What One Face of an Exosome Protein Asks of a Minibinder

Let me begin with a phenylalanine, F55 of the target. It sits on a strand, with its ring available to a partner, and the greasy side chains of L88, I96 and L98 lie on neighboring strands. Around that patch the character changes: R53, R135 and R144 bring positive charge, Y142 and H164 offer rings, and E137 and E100 add a little negative charge. A binder here has to satisfy both an oily center and a charged surround.

The target was an exosome protein from an unclassified member of Candidatus Bathyarchaeota, and the sequence may be only one domain of it. The binder was a minibinder of 65 residues. Structures and outcomes alike were computed; every change in binding described here was forecast, not measured.

Target sequence: MKKMLKPLRISWRAENHRARLSLRENLKVKSALIKSSGSELSSKIPIAFIDLRVFAHATEDVDKVLAAVRNFIPAELIDMVVFKKSNLTGHHGNPIVLLETKIKDRKVAQAVLEKLSQGLPILDKETLSSEIGQRVEKGNLYLRLDKQSAYLGELRLCQTDSIHLRIHFKKHSVEEVVDICRSFGLLP

Starting binder: GENIEFNPYENEETIYFEFYEEGARERLEELEKAAEAYLKTKGEEYDIKVEDPEGNYVFFRARKL

Computed backbone of the complex, before any changes:
Amino acid sequence: MKKMLKPLRISWRAENHRARLSLRENLKVKSALIKSSGSELSSKIPIAFIDLRVFAHATEDVDKVLAAVRNFIPAELIDMVVFKKSNLTGHHGNPIVLLETKIKDRKVAQAVLEKLSQGLPILDKETLSSEIGQRVEKGNLYLRLDKQSAYLGELRLCQTDSIHLRIHFKKHSVEEVVDICRSFGLLP
Amino acid sequence: GENIEFNPYENEETIYFEFYEEGARERLEELEKAAEAYLKTKGEEYDIKVEDPEGNYVFFRARKL
């Protein structure tokens, strides 16, 4: 059995610093919720989480691939999203890097969906609409996006060697997912 | 084709299979059997999961037990 139970020992100064920051952030969030309309704002966000995954192949610059996938995240929120980097070997011994993250903060997840909906060209939205039945399953929407376009700050659907994006919605039927996507402007 | 060919990616703990092809979702059982056959050549046991089942893409993550 190799499950590591690490006794993570944070110094008292690091813990006190985090505690003060956490308290300040909690008070700021509480004040914003009271001002904006009530105590249940985050419970109304229709997204449970977003997964992002991309492979960087041996001929690609890993830092550029990481920058490409980070362009889905609004710049002011980038520090809230941590990518796991896994070093892999392809079938012929070539190096490959896997970059992946799960965005569980619902406000960050909503901001990613909003950025995607604002950035995807109308032709790609029409393509997505025509394929929607193949891309939705059990409350998940699956999108594949072009790495090079994303690096340049542009969002384009792509068929192969893509950034993979999974949006898990709180509603699970295809019709409910489509309605949510339309309300965000991802679907026409 | 006669045979399914994967070019999996792996490290010490996990093997990943990607398959991009029109209609890949309809071939899911066939692709899973091919991935299981590949895993047998490794001499260890893996827990294989389908993660992104959509029409033209199949992705398996096989974690070593």
């Amino acid at each position: 059995m190799k499950k590591m139970l690490k006794p993570l020992r944070i110094s008292w100064r690091a813990e006190n610093h985090r505690a003060r920051l956490s308290l300040r952030e909690n008070l700021k969030v509480k004040s914003a919720l009271i001002k904006s309309s009530g105590s249940e704002l985050s419970s109304k966000i229709p997204i449970a989480f977003i997964d992002l995954r991309v492979f960087a192949h041996a001929t690609e610059d890993v830092d550029k691939v990481l920058a490409a996938v980070r362009n889905f995240i609004p710049a002011e929120l980038i520090d809230m999203v941590v990518f796991k980097k896994s070093n892999l070997t392809g079938h012929h011994g070539n190096p490959i890097v896997l970059l992946e993250t799960k965005i569980k903060d619902r406000k960050v997840a909503q901001a990613v969906l909003e950025k995607l909906s604002q950035g995807l060209p109308i032709l790609d939205k029409e393509t997505l609409s025509s394929e929607i039945g193949q891309r939705v399953e059990k409350g998940n929407l699956y999108l594949r996006l072009d790495k090079q376009s994303a690096y340049l700050g542009e969002l384009r659907l792509c068929q192969t060697d893509s950034i993979h994006l999974r949006i898990h919605f709180k509603k699970h039927s295809v019709e409910e997912v489509v309605d949510i996507c339309r309300s965000f402007g991802l679907l026409p | 084709g006669e045979n399914i060919e994967f070019n999996p990616y792996e490290n010490e703990e996990t093997i990943y299979f990607e398959f991009y092809e029109e209609g890949a979702r309809e071939r899911l059982e066939e692709l899973e059997k091919a991935a299981e056959a590949y895993l047998k050549t490794k001499g260890e046991e893996y827990d294989i999961k389908v993660e992104d089942p959509e029409g033209n893409y199949v992705f398996f993550r096989a974690r070593k037990l």

In the starting model, the binder's first strand paired with the target through the backbones of P8 and E10, while Y9 lay on F55, L88 and I96. Y16 and F59 covered more of the oily patch. D52 and E54 faced the arginines, and R25, on the binder's helix, paired with E137. Each round changed one or two residues of the running best.

The first round carried two substitutions, E18M and E54L. Scored together, they were predicted to be beneficial, and both were carried forward. On the second strand, E18 had rested its chain against F55, and M18 did the same without a charge. In a loop, E54 had made salt bridges to R135 and R144; L54 instead lay along both arginines, and its backbone hydrogen-bonded to R144. Perhaps the uncharged side chains suited these surfaces better, but the pair could not be separated.

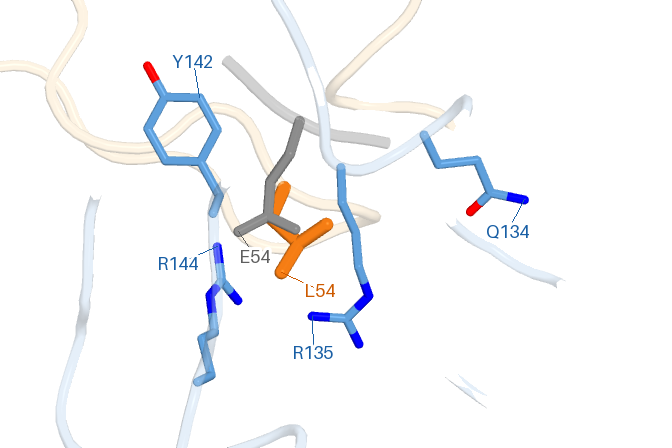
Close-up of E54L, with the old side chain in gray, the new one in orange and the target's Q134, R135, Y142 and R144 in blue. Throughout, dashed lines are the polar contacts of just the one model drawn; a bond that most other predictions lack is treated as absent in the text.

Next came L54D, on its own. A note on this one: it was predicted to weaken affinity for the target by a large margin, so L54 stayed. D54 formed a salt bridge with R144, but the packing on R135 was gone, and so were the backbone hydrogen bonds that residues 54 and 57 had made to R144. A likely reason is that the short, charged aspartate could not replace leucine's greasy cover over the arginines' carbon chains.

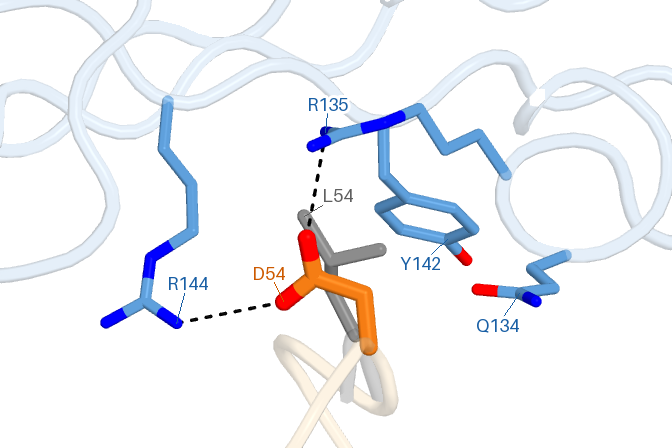
Close-up of L54D, with the target's Q134, R135, Y142 and R144.

The following round held F59I. Against the running best it was modelled as far weaker, and it was dropped. F59, on the fourth strand, had packed on F55 and H164. I59 kept H164 but lost F55. Isoleucine is greasy too, so the loss probably reflects the missing flat ring against the target's own phenylalanine.

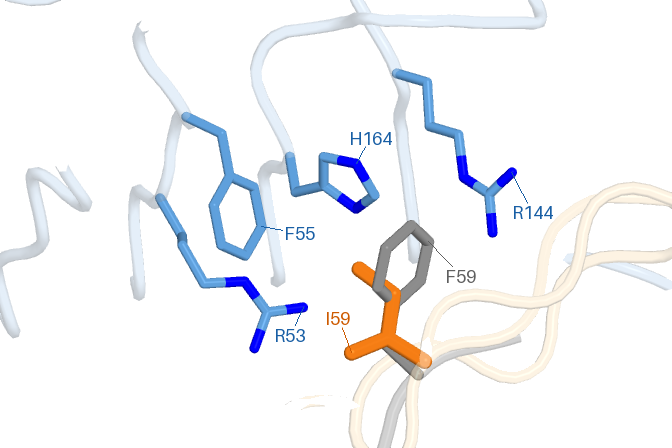
Close-up of F59I, with the target's R53, F55, R144 and H164.

Then M18L and P53A arrived together. The scored double variant was predicted to be detrimental, and neither change was kept. L18 still touched F55. In the loop, though, P53 had packed on Y142, and A53 made no steady contact. The whole pose also shifted, costing hydrogen bonds from the side chains of N11 and R25 to the target's backbone. Alanine's smaller size may have mattered, but the round did not isolate it.

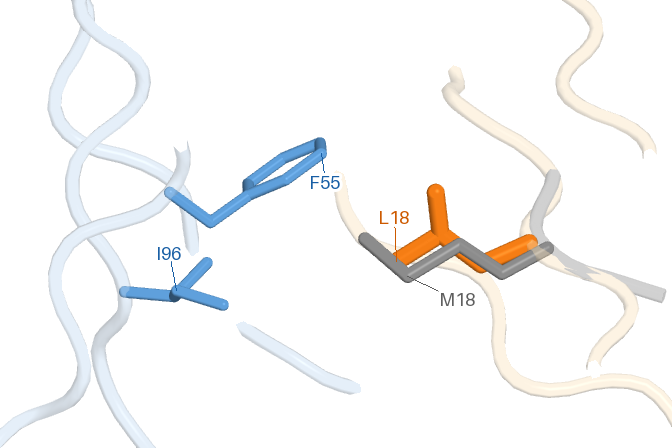
Close-up of M18L, with the target's F55 and I96.

Another pair followed, L28I and Y38A, both on the binder's helix. The note here: affinity for the target was predicted to weaken, and the running best stood. Neither position had a steady contact with the target before or after. Elsewhere, Y9 lost a hydrogen bond to N94 and M18 came away from F55. The direct contacts don't explain the result; a disturbance within the binder itself is possible.

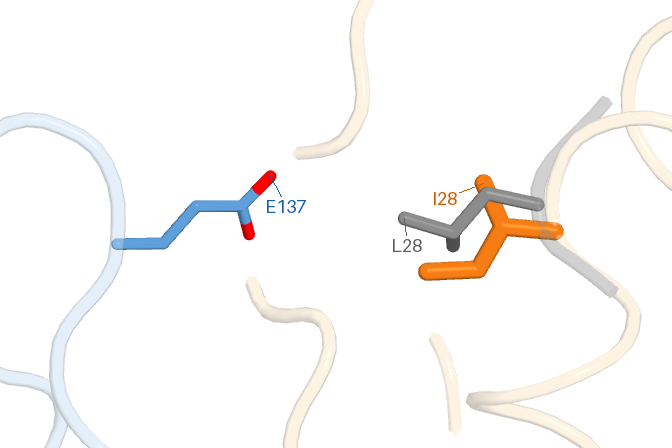
Close-up of L28I, with the target's E137.

The next round combined P53D and F59Y. Against the running best, the pair was predicted to be far weaker, and it was discarded. Y59 still packed on F55 and gained R53, but it lost H164. D53 gave up the proline's contact with Y142 and placed a negative charge near the target's E137. That repulsion is a plausible part of the cost, though the tyrosine's share remained unknown.

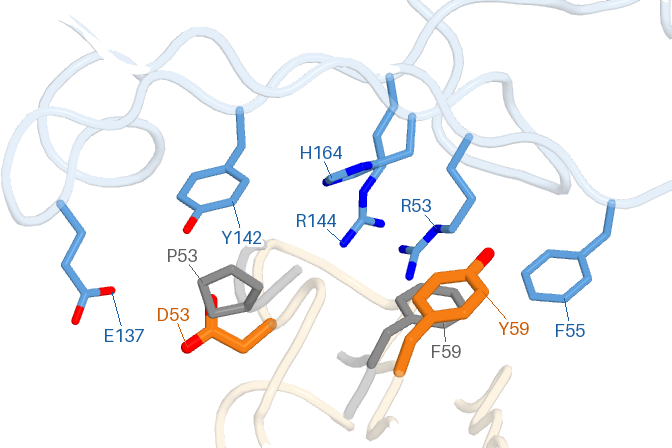
Close-up of F59Y and P53D, with target residues including R53, F55, E137, Y142, R144 and H164.

Y16F came next, alongside L54D. Scored as a pair, they were predicted to be detrimental, and the running best was unchanged. Y16, on the second strand, had hydrogen-bonded to R53 and packed on F55; F16 gave up that bond and packed on R53, F55 and L98. D54 made salt bridges to R135 and R144. Since L54D had already looked costly alone, it may account for the loss, which left the question of F16 open.

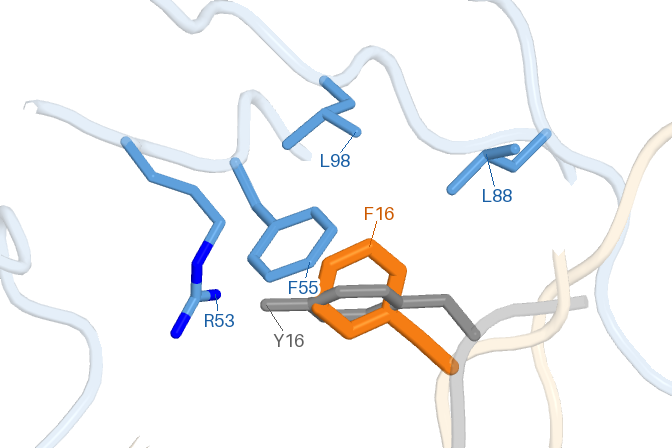
Close-up of Y16F, with the target's R53, F55, L88 and L98.

Then P8A and Y38G were made together. The note for this pair: affinity was predicted to weaken greatly, and both were rejected. P8 had paired backbone to backbone with H91 on the first strand, whereas Y38 had no steady target contact. The variant gave no pose trustworthy enough to read contacts from. Glycine tends to loosen helices, so G38 may have unsettled the binder, but that is only an inference.

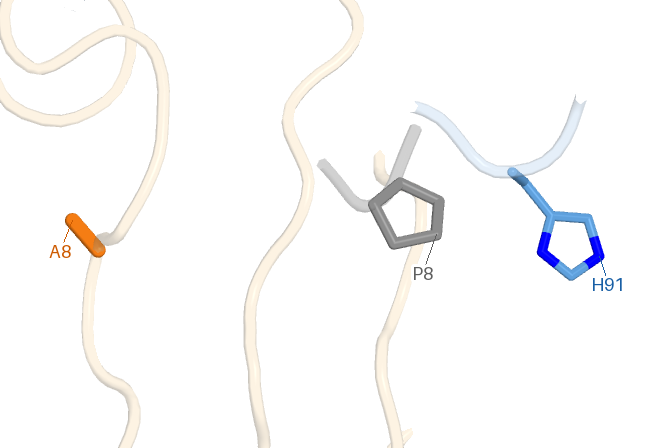
Close-up of P8A, with the variant laid onto the earlier design's pose and the target's H91 drawn.

E51R was the next substitution. Against the running best it was modelled as far weaker, and E51 was retained. On the third strand, E51 had formed a salt bridge with R53. R51 instead stood near R53 and R166, two like charges, although it did find a salt bridge with the target's own D51. The pose shifted as well. Swapping attraction to R53 for repulsion is the simplest reading.

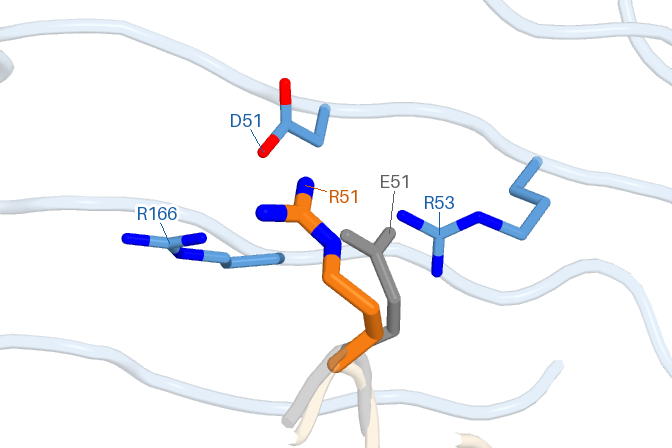
Close-up of E51R, with the target's D51, R53 and R166.

One position along came D52E. Scored alone, it was predicted to be detrimental and went no further. D52 had held R144 in a salt bridge and hydrogen-bonded to H164. E52 kept the histidine but bridged to R53 instead of R144, and it packed on Y142. The pose shifted again. The charge was the same, so the longer side chain, reaching a different arginine, was probably the trouble.

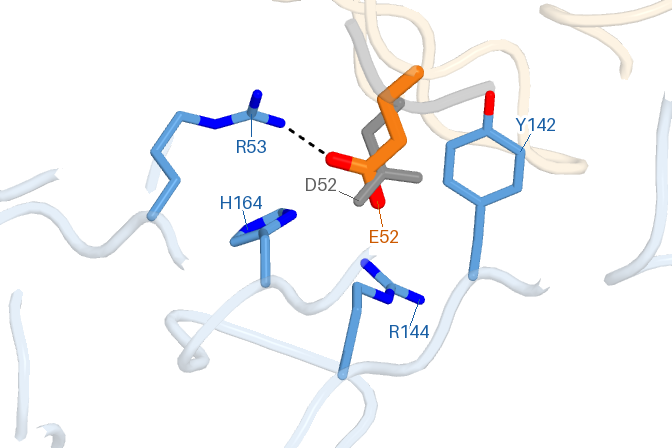
Close-up of D52E, with the target's R53, Y142, R144 and H164.

Y57W followed, on the fourth strand. The note: affinity for the target was predicted to stay about as it was, so Y57 remained in the running best. Residue 57 hydrogen-bonded to R144 through its backbone both before and after, and W57 added packing on T160. One large aromatic had replaced another, which fits the small effect.

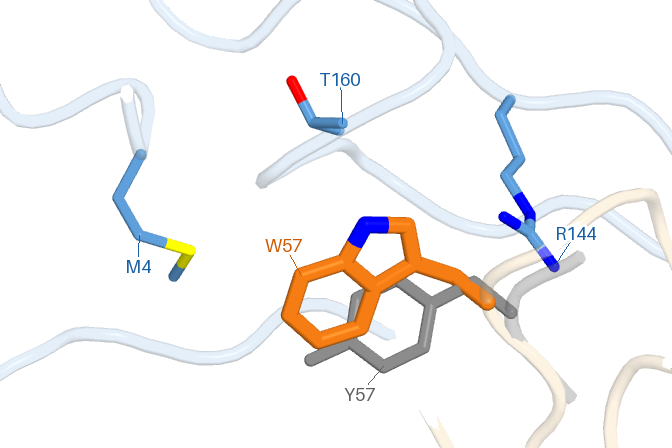
Close-up of Y57W, with the target's M4, R144 and T160.

Next, Y9L and M18V were introduced together. Against the running best, this pair was predicted to be far weaker, and it was set aside. Y9 had packed on L88, G90, N94 and I96 and hydrogen-bonded to N94. L9 stayed on the oily patch but lost G90 and N94, while V18 no longer reached F55. The pose moved too. Both side chains had become smaller, which may explain the lost reach, but the blame could not be divided.

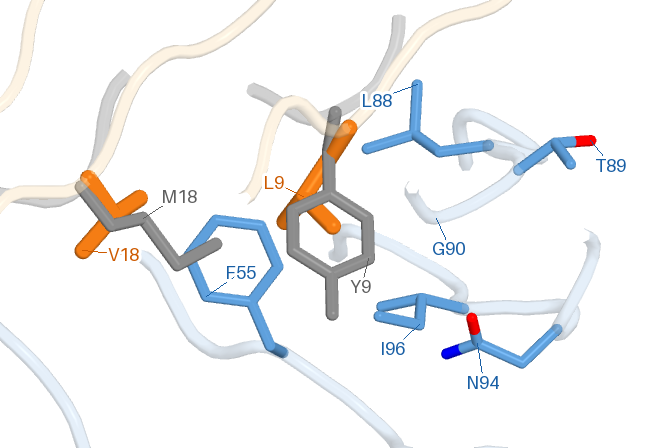
Close-up of Y9L and M18V, with target residues including F55, L88, T89, G90, N94 and I96.

P8T and N56D were the next pair. Scored together, they were predicted to be beneficial, and both joined the running best. T8 sat only lightly against T89, G90 and H91, and neither N56 nor D56 had a steady target contact. The contacts therefore don't account for the gain. D56 did add negative charge on a side of the binder facing arginines, which might have helped at a distance.

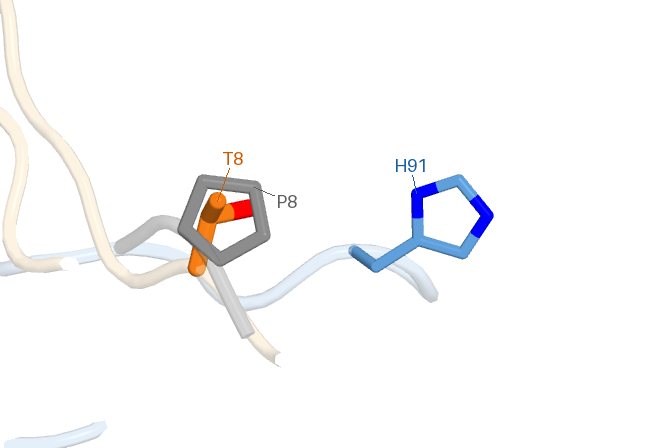
Close-up of P8T, with the target's H91.

L54D then returned, now on the updated background. The note was that affinity for the target was predicted to weaken, and L54 was kept. This time D54 bridged both R135 and R144 and packed on Y142, yet it gave up the leucine's packing on the arginines and its backbone hydrogen bond to R144. Two salt bridges evidently didn't make up for the lost greasy surface in the model.

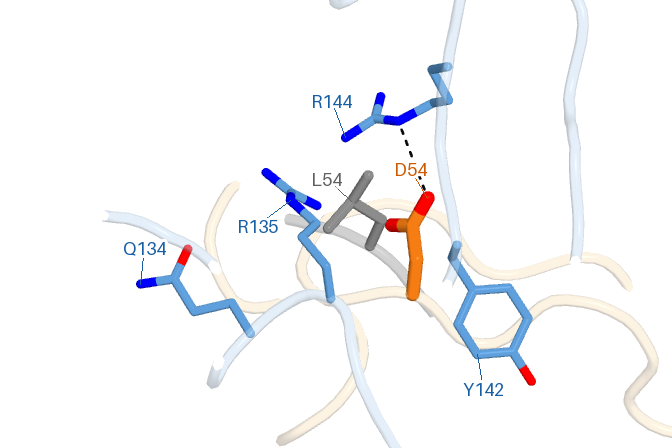
Close-up of L54D on the updated background, with the target's Q134, R135, Y142 and R144.

D52T came after that. Against the running best it was predicted to be weaker, and D52 stayed. D52 had bridged to R144 and contacted H164. T52 hydrogen-bonded to R53 and packed on Y142, leaving both former partners. D56 picked up a salt bridge with R135, but that was not enough to offset the change. Threonine has no charge with which to hold R144, the likeliest reason for the loss.

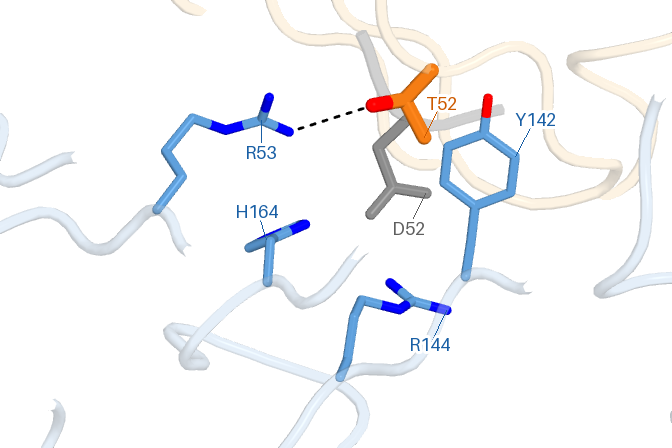
Close-up of D52T, with the target's R53, Y142, R144 and H164.

The next round paired Y16L with Y57R. Scored together, they were predicted to be strongly detrimental, and neither was kept. L16 packed on F55 and L88 but lost L98. R57 kept its backbone hydrogen bond to R144 and touched T160. Elsewhere, R25 lost its salt bridge with E137. Losing a ring at 16 and adding positive charge near R144 both look unhelpful, but the round could not rank them.

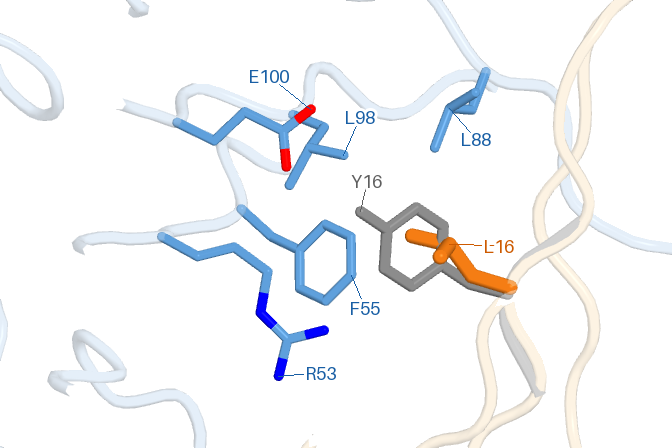
Close-up of Y16L, with target residues including R53, F55, L88, L98 and E100.

Y16F was then made by itself. The note: it was predicted to improve affinity for the target, and F16 entered the running best. Y16 had been packing on F55 and L98; F16 covered R53, F55, L88 and L98, and Y9 now reached F55 as well. Removing a polar hydroxyl while keeping the ring plausibly suited this oily patch.

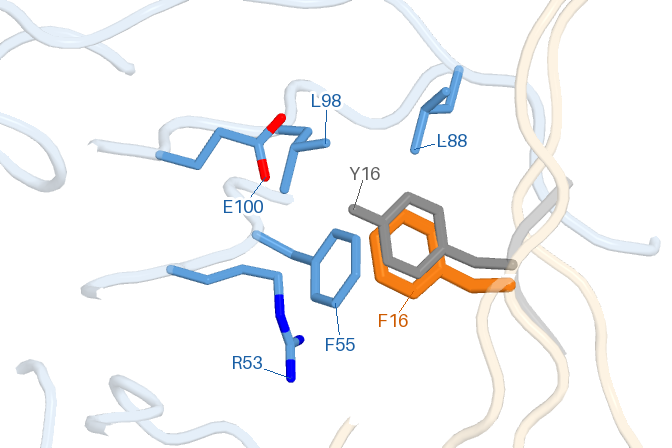
Close-up of Y16F made alone, with target residues including R53, F55, L88, L98 and E100.

Finally, Y20M and L54D were combined. Against the running best, the pair was predicted to be weaker, and it was not adopted. Residue 20, on the second strand, had no steady target contact in either form. D54 kept the backbone hydrogen bond to R144 and bridged to R135, but no longer packed on R144. The reduced greasy cover again offers a reason, though M20's part was not isolated.

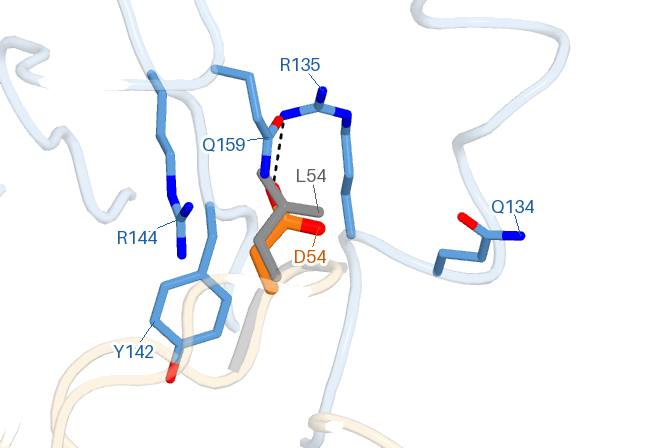
Close-up of L54D from the Y20M and L54D pair, with target residues including Q134, R135, Y142 and R144.

That closed the series. The overall best was the running best after Y16F, carrying P8T, Y16F, E18M, E54L and N56D relative to the start. It was predicted to bind far better than the starting design, with a confidently modelled interface, though whether it truly binds is unknown.

Final binder: GENIEFNTYENEETIFFMFYEEGARERLEELEKAAEAYLKTKGEEYDIKVEDPLGDYVFFRARKL

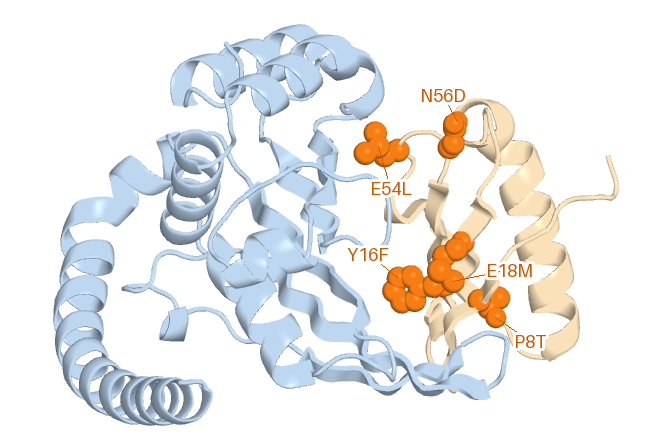
The whole final complex, with the target in pale blue, the binder in pale orange and the side chains that differ from the start as orange spheres.

So what did this target want from a binder? Over F55 and its leucine neighbors, the predictions favored flat rings. Phenylalanine at 16 beat tyrosine in a clean comparison, and phenylalanine at 59 beat isoleucine. Tyrosine at 59 was never tested alone. Y9 also looked valuable, but its replacement by leucine came with a second change.

Around the arginines, shape mattered along with charge. Position 51 favored a negative side chain facing R53, and arginine there was costly. Position 52 favored aspartate specifically, since both glutamate and threonine lost its salt bridge with R144. Position 54 favored leucine over aspartate each time they were compared, alone or in company; its gain over the original glutamate was seen only together with E18M.

Other lessons were softer. Position 57 accepted tryptophan as readily as tyrosine, while arginine failed only in company. Proline at 53 packed on Y142, and both replacements came in losing pairs. Methionine at 18 was a reasonable choice without a clean test, and the benefit of T8 and D56 was a shared one that the contacts left unexplained.

As for what to avoid, the predictions spoke against positive charge beside R53, against trading leucine's cover at 54 for a short acid, and against giving up the ring at 59. They also urged caution on the helix at positions 28 and 38, where changes lost ground without a target contact to explain it.